Editing a minibinder against an elongation factor G-binding protein

The surface our binder covers is made mostly of beta strands, bordered by loops and helices. It offers exposed backbone for hydrogen bonding, a hydrophobic patch around a tyrosine, and several charged side chains. It belongs to our target, the elongation factor G-binding protein C-terminal treble-clef zinc-finger domain-containing protein.

The target sequence, possibly one domain of the full protein: MQPLTEDRVRDVLVNAKHDERERLAVPLEFVLADWDHLDFFAWRDPRTRSRGYIVAELSGEPVGIVLRAGSGSGGGRPAMCNLCHTMQPGDQVALFTAQRAGDAGVRGDSVGTYVCADLSCHENVRLAAPLAPNEVRASVDRRIDGTRRRVEAFVERVAGG

The starting minibinder, 63 residues long: DLQDDAFRLLRRAFADYLDPDDLEEMRRVFRNFPVAEFISYSDRIVLIDFYGNEYTFYLREDN

The predicted pose of the binder on its target:
Amino acid sequence: MQPLTEDRVRDVLVNAKHDERERLAVPLEFVLADWDHLDFFAWRDPRTRSRGYIVAELSGEPVGIVLRAGSGSGGGRPAMCNLCHTMQPGDQVALFTAQRAGDAGVRGDSVGTYVCADLSCHENVRLAAPLAPNEVRASVDRRIDGTRRRVEAFVERVAGG
Amino acid sequence: DLQDDAFRLLRRAFADYLDPDDLEEMRRVFRNFPVAEFISYSDRIVLIDFYGNEYTFYLREDN
Repeated sequence: MQPLTEDRVRDVLVNAKHDERERLAVPLEFVLADWDHLDFFAWRDPRTRSRGYIVAELSGEPVGIVLRAGSGSGGGRPAMCNLCHTMQPGDQVALFTAQRAGDAGVRGDSVGTYVCADLSCHENVRLAAPLAPNEVRASVDRRIDGTRRRVEAFVERVAGG
Repeated sequence: DLQDDAFRLLRRAFADYLDPDDLEEMRRVFRNFPVAEFISYSDRIVLIDFYGNEYTFYLREDN
């Protein structure tokens, strides 16, 4: 995807409140990202760890969203990230929510899913064992493509389509 | 667990807009099926499980 600056990310966040947009922080991994080889980039805010961000391209245009990590009661059972389909210990997957953009978000409408707690789904898909019972082991390339599609769909649901 | 956390979040946000029977059915869905995603719309909540099955709960108007 096209390289993004911190200021460009602020501009393309479709569901950010004023405070979230102003206080957005990026990690070193954002600065060092190999954007040409990424379909999306996601990270936890290094200053406000309960916030996260996803930036992706929808129809060739950069779109970003803000997420909030839920305060779970802890993980006992293994859990699957809905974006990359990696199975992980339960404390390595978290519930994330994103308020929907525009008037829907003013009403409180949201989208929620389970995601890698570190939001490093693009790395985690490369390290994963087989994803689900009865599933044929997919190539790494197929899993990366599936992750891209699910991330784009999730971002689109937040942005309103 | 994550399923319980997701249900509690939706109950907190939408209990006033759901029939008590529908709220209990939503709880049963989270307990019995591997819900992967939820989406709230202006008129309904949709749950989607890891197999692609959808479960829809319509919201009452604020009267």

The binder's first helix sits against target V93, A94, L95 and Y114. Its first strand runs along target S110 to T113, pairing backbone to backbone, while binder E37 forms a salt bridge with target R157. Every structure and binding effect here is computed rather than measured. We compare each mutant with the parent, meaning the best design so far.

Q: Binder F50, in a loop, rests against target M80 and N82. Is F50W a good idea or a bad idea for binding?

A: A bad idea; predicted binding drops, and we keep the parent. Tryptophan holds on to M80 but loses N82, so its larger ring probably fits this spot less well.

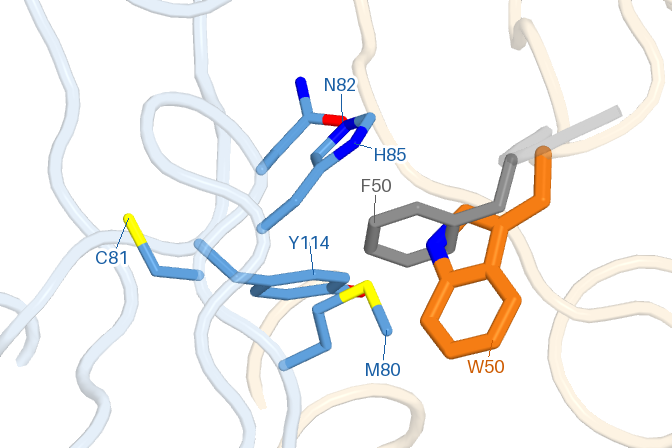
F50W near target M80 and N82, with the old side chain in gray, the new one in orange and target residues in blue. The close-ups each come from a single predicted structure, whose polar contacts are dashed; the discussion ignores those that don't recur across predictions.

Q: In the binder's first helix, A6 nestles against target L95 and Y114, while F14 has no lasting target contact. What happens to binding with A6K+F14I?

A: Predicted binding decreases, so neither edit stays. K6 contacts Y114 but not L95, and I14 makes no stable contact. The binder shifts: its L2 loses its packing on target V93, A94 and Y114, while its L9 and F38 pick up contacts. The long, charged lysine may displace the helix, though we cannot separate the edits.

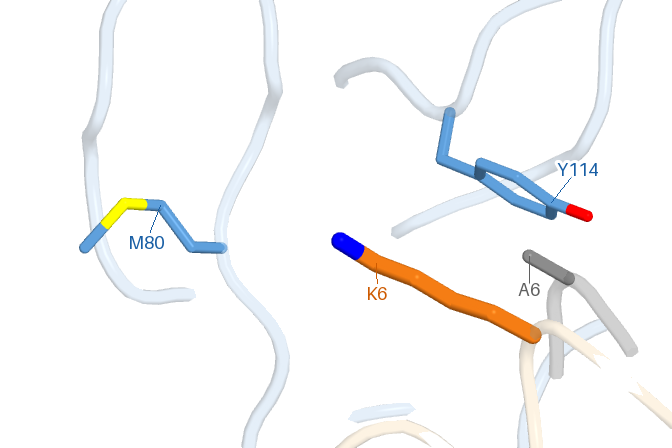
A6K beside target M80 and Y114, with the old binder overlaid on the new pose.

Q: On the binder's first strand, A36 touches target N82 and hydrogen-bonds through its backbone to T113, while S40 bonds to the backbone of target S110. If we introduce A36G+S40L, does binding go down?

A: Yes, it is predicted to drop sharply, and the parent stands. The mutant cannot be placed reliably on the target. Glycine may loosen the strand, and leucine lacks serine's hydrogen-bonding hydroxyl; either could matter.

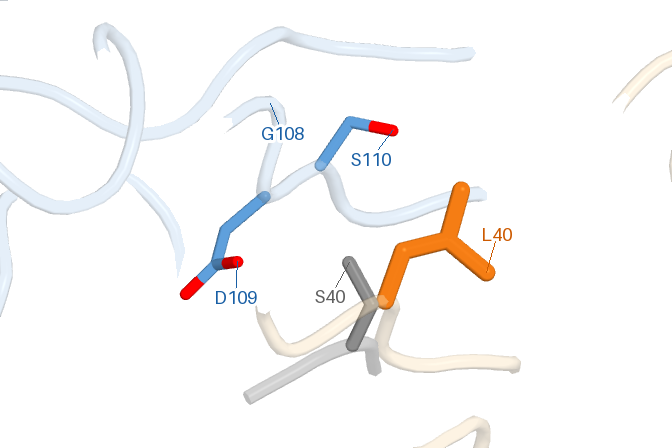
S40L beside target G108, D109 and S110.

Q: Binder L2, at the start of the first helix, lies against target V93, A94 and Y114, and its backbone bonds to Y114. Does L2V reduce the binder's hold?

A: Yes, the modelled hold is greatly reduced, so leucine stays. No dependable bound structure emerges. Valine is shorter and less suited to a helix, so being hydrophobic is apparently not enough here.

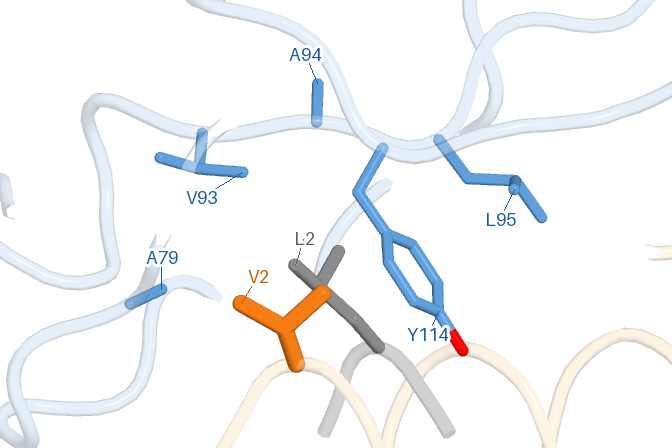
L2V with target V93, A94, L95 and Y114.

Q: Next along that helix, binder Q3 hydrogen-bonds to target Y114. True or false: Q3I changes binding very little.

A: False; computed binding deteriorates badly, and we discard the edit. The binder's position becomes uncertain. Isoleucine's side chain cannot hydrogen-bond, which suggests that the polar link to the tyrosine matters.

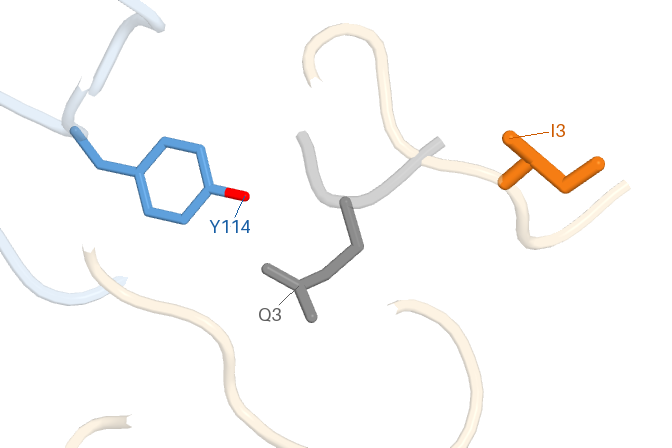
Q3I beside target Y114, with the mutant overlaid on the parent's pose.

Q: In the binder's loops, Y41 leans on target R100, and F50 on target M80 and N82. Is Y41H+F50I a gain-of-affinity pair?

A: No, it greatly reduces predicted affinity and is dropped. There is no trustworthy complex to inspect. Both edits shrink a broad aromatic side chain and may cost packing, but their shares of the loss are unknown.

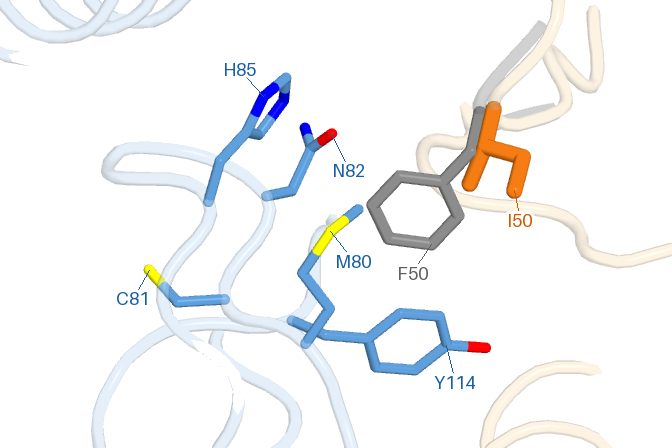
F50I near target M80, N82 and H85.

Q: Binder S40 grips the backbone of target S110 with both its own backbone and its hydroxyl. Is S40Q a good idea or a bad one?

A: A bad one; predicted binding falls steeply, and serine remains. The mutant finds no convincing placement. Glutamine is polar too, but probably too long to bond with a backbone so close by.

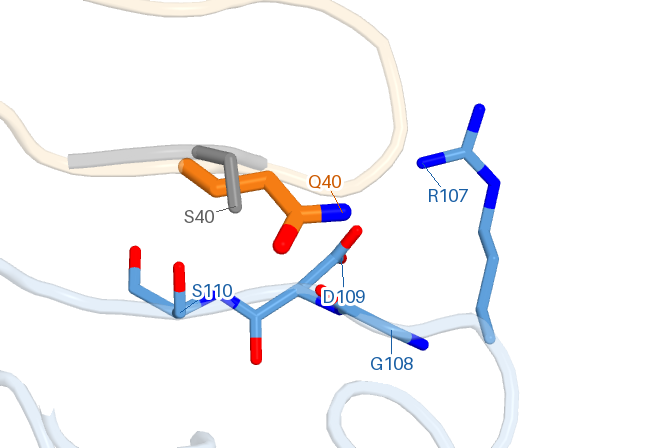
S40Q near target D109 and S110, with the mutant superimposed on the parent's pose.

Q: Binder Q3 bonds to target Y114, and binder Y41 lies against target R100. Suppose we introduce Q3E+Y41L. What happens to binding?

A: It is expected to decrease greatly, so we keep the parent. The bound arrangement is unresolved. Glutamate cannot donate a hydrogen bond as glutamine can, and leucine offers arginine no flat ring; either change could be responsible.

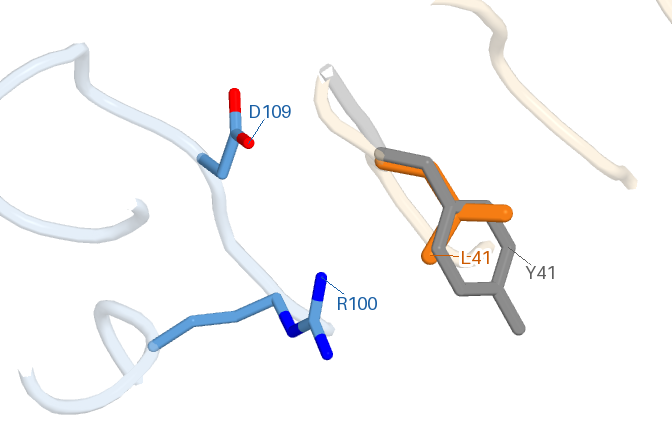
Y41L near target R100 and D109, with the mutant overlaid on the parent's pose.

Q: Binder A6 puts its methyl group against target L95 and Y114. So if we introduce A6L, does binding go down?

A: Yes, predicted binding drops, and alanine stays. We get no reliable view of the new contacts. Together with the lysine mutant, this suggests that there is little room under the helix here.

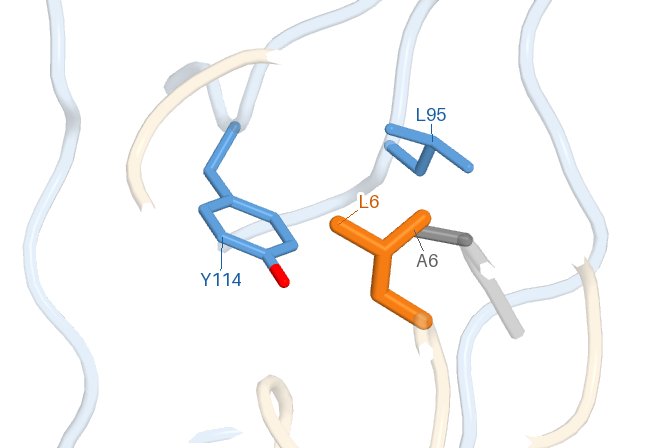
A6L beside target L95 and Y114.

Q: Binder F30, in the second helix, only grazes target Y114. Does F30Y weaken the hold on the target?

A: Yes, the computed hold is far weaker, and the edit is dropped. The binder has no well-defined placement. So faint a contact does not explain the loss, though the added hydroxyl might disturb the binder's own packing.

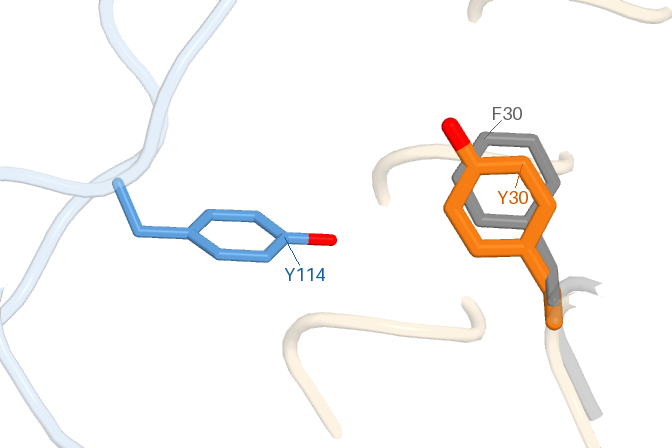
F30Y near target Y114.

Q: Binder A13, in the first helix, has no stable contact with the target. True or false: A13N changes binding very little.

A: False; predicted binding improves, and this mutant becomes the parent. Asparagine makes no stable target contact either, so the contacts leave the gain unexplained.

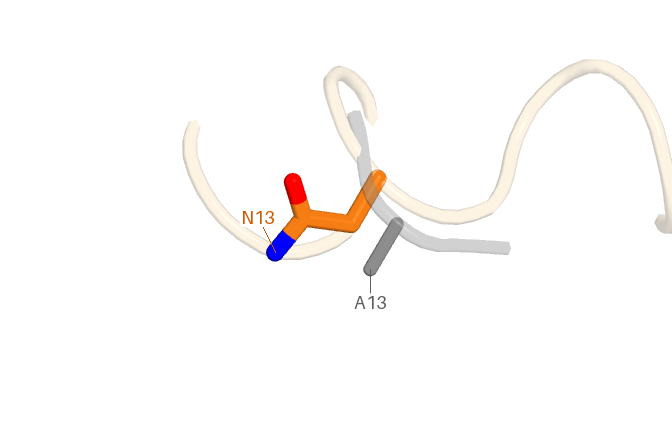
A13N, with no target residue near enough to draw.

Q: In this parent, D5 on the binder's first helix just brushes target G72 and L95. Is D5N a gain-of-affinity edit?

A: No, it reduces predicted affinity, so aspartate stays. N5 lightly touches target S71, G72, S73 and L95, and binder Q3 gains packing against target Y114. Losing the negative charge may matter, but these contacts do not show why.

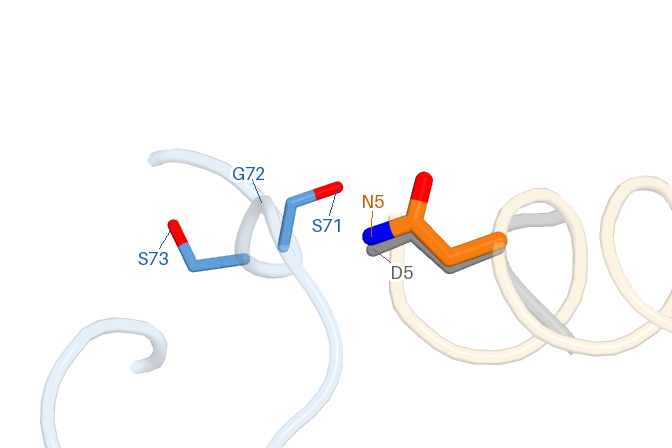
D5N beside target S71, G72 and S73.

Q: The backbone of binder A36 bonds to target T113, and binder F50 covers target M80 and N82. A36E+F50Q: good idea or bad idea?

A: Bad idea; modelled binding drops a long way, and neither edit is kept. No clear binding mode remains. Glutamine may be a poor substitute for a ring against methionine, or glutamate may not suit the strand.

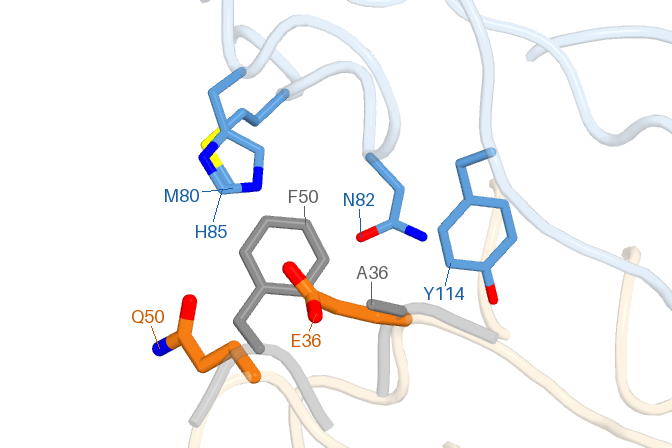
A36E+F50Q with target M80, N82, H85 and Y114.

Q: Binder L9, in the first helix, scarcely reaches target L95 and T97. What happens to binding if we introduce L9F?

A: Predicted binding increases, and L9F joins A13N in the parent. The ring settles against target T97 and S110, plausibly filling space that leucine leaves open. The binder's strand adjusts too: F38 gains packing on target S110 and V111, and S40 gains a backbone bond to target R100. Hydrogen bonds from binder S40 to target S110 and from binder S42 to target D109 are lost, although the strands stay paired.

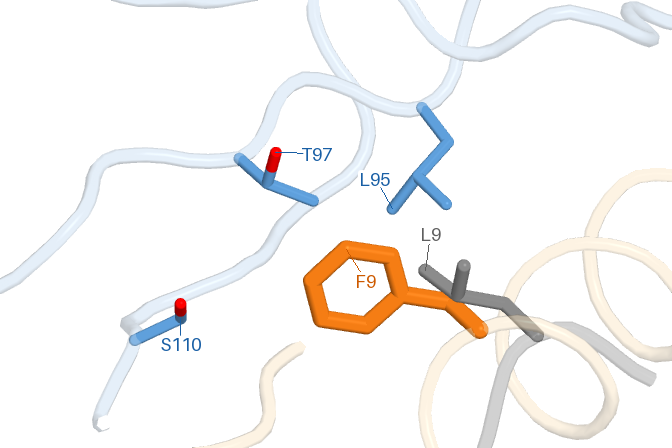
L9F with target L95, T97 and S110.

Q: In the binder's loops, S42 skims target R107 and D109, while D62 has no persistent target contact. If we introduce S42G+D62R, does binding go down?

A: No, it is predicted to go up, and both edits enter the parent. G42 makes a backbone hydrogen bond to target D109. R62 forms a salt bridge with D109 and bonds to the backbone of target R107, despite that residue's nearby positive charge. Binder E37 and F38 give up packing on target V111 and S110, respectively. Glycine's flexibility and the charge reversal could both help engage the aspartate, but neither is tested alone.

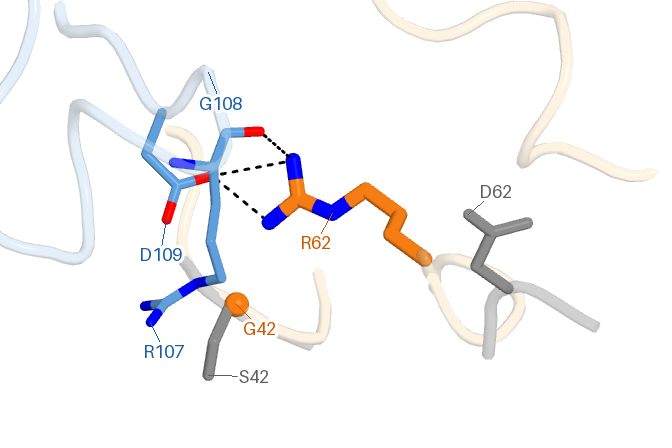
S42G+D62R near target R107, G108 and D109.

Q: Binder F14 now makes glancing contact with target G108 and D109. Does F14Y reduce the binder's hold?

A: No, the predicted hold is about the same, and the parent stays. Tyrosine hydrogen-bonds to target S110 and to the backbones of G108 and S110. Those bonds may only repay the cost of taking polar groups out of water.

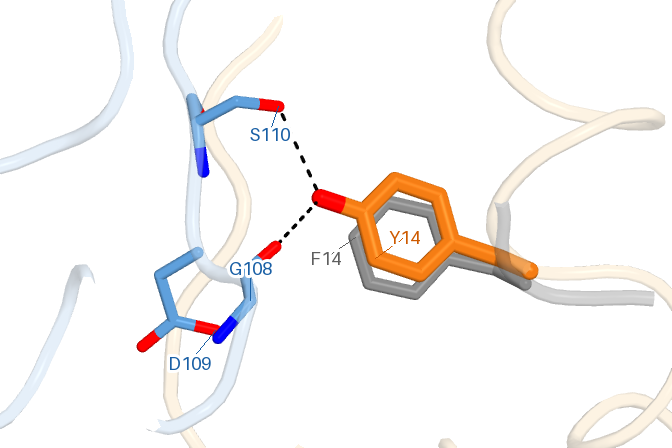
F14Y beside target G108, D109 and S110.

Q: D1, at the binder's N-terminus, has no consistent target contact in this parent. True or false: D1S changes binding very little.

A: True, as predicted here, and the edit is not carried forward. Serine finds no lasting partner either, so this end residue probably contributes little.

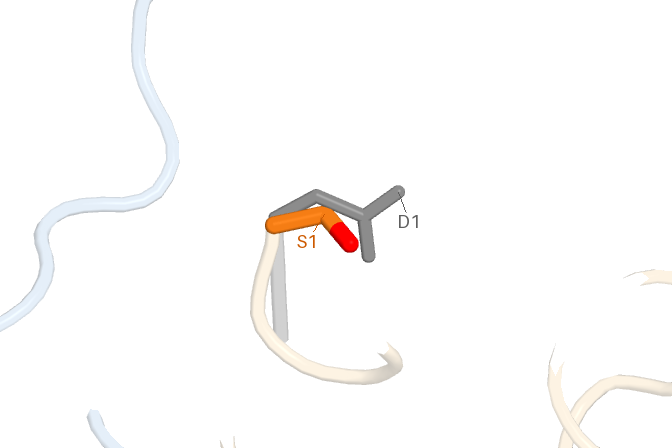
D1S, with no target residue close enough to show.

Q: Binder D5 lightly touches target G72 and L95, and binder F30 grazes target Y114. Is D5L+F30V a gain-of-affinity pair?

A: No, it reduces computed affinity, and we keep the parent. L5 lies against target S71, G72 and S73, while V30 makes no stable contact. Binder L2 and E37 gain some packing, but binder L2 and Q3 lose their hydrogen bonds to target Y114. Those bonds may be worth more than the added packing, whichever edit disrupts them.

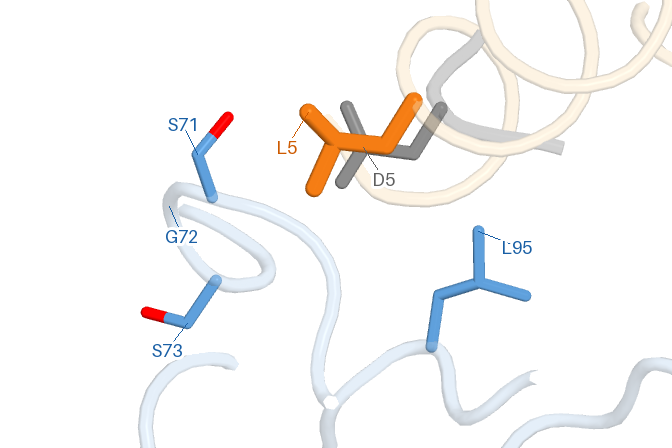
D5L with target S71, G72, S73 and L95.

Q: Binder S40 now hydrogen-bonds with target R100, D109 and S110, and also sits against D109. Is S40L on its own a good idea or a bad idea?

A: A bad idea; predicted binding drops sharply, and serine stays. Leucine touches D109 and S110 and preserves the backbone pairing with S110, but the position's other hydrogen bonds vanish. Binder F9 and F38 lose packing on target S110 and V111, respectively, despite some contacts gained elsewhere. As with glutamine, the likely lesson is that this spot suits a small side chain with a hydroxyl.

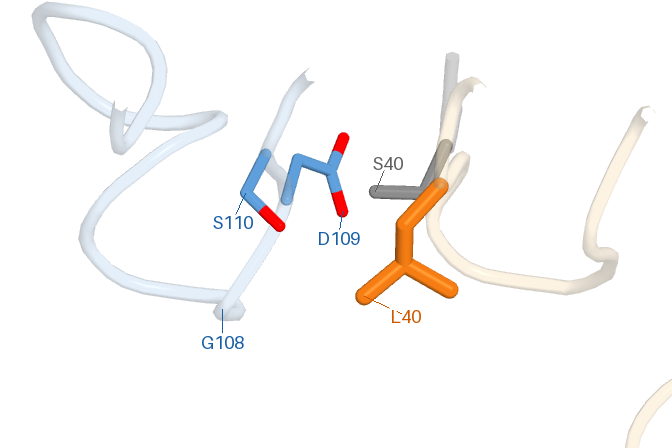
S40L near target G108, D109 and S110.

The best design overall carries L9F+A13N+S42G+D62R. It is predicted to bind far better than the starting design, and its interface is modelled with confidence.

Its sequence: DLQDDAFRFLRRNFADYLDPDDLEEMRRVFRNFPVAEFISYGDRIVLIDFYGNEYTFYLRERN

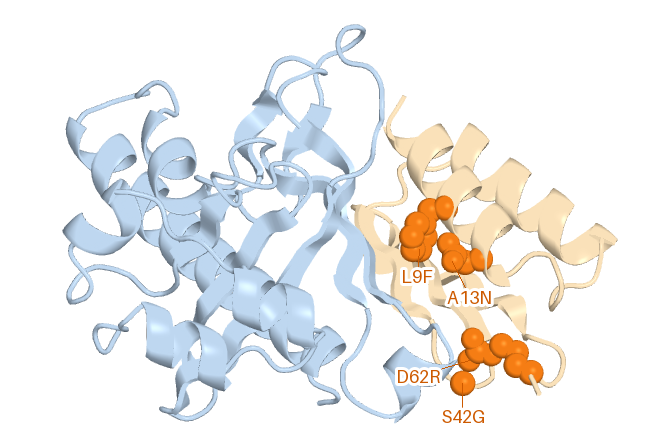
The whole final complex, with the target in pale blue, the binder in pale orange and side chains that differ from the start as orange spheres.

So what does this target want from a binder? The predictions favor a strand, binder A36 to S40, paired along target S110 to T113. Binder F38 and I39 supply hydrophobic packing, E37 supplies a negative charge for target R157, and position 40 does best as a small, hydrogen-bonding serine. On the binder's first helix, they favor leucine at 2, glutamine at 3 and a compact alanine at 6 around target Y114, with phenylalanine at 9 reaching target T97 and S110.

In the binder's loops, the predictions favor phenylalanine at 50 against target M80 and N82, and glycine at 42 together with arginine at 62 beside target D109. Binder Y41 against target R100 looks worth keeping, though it is never edited alone. Asparagine at binder position 13 is favored for reasons the contacts do not reveal.

The predictions argue against adding bulk at binder positions 6, 40 or 50, shortening L2, or giving up the hydrogen bonds to target Y114. They also favor leaving binder D5 and F30 in place, however lightly those residues touch the target.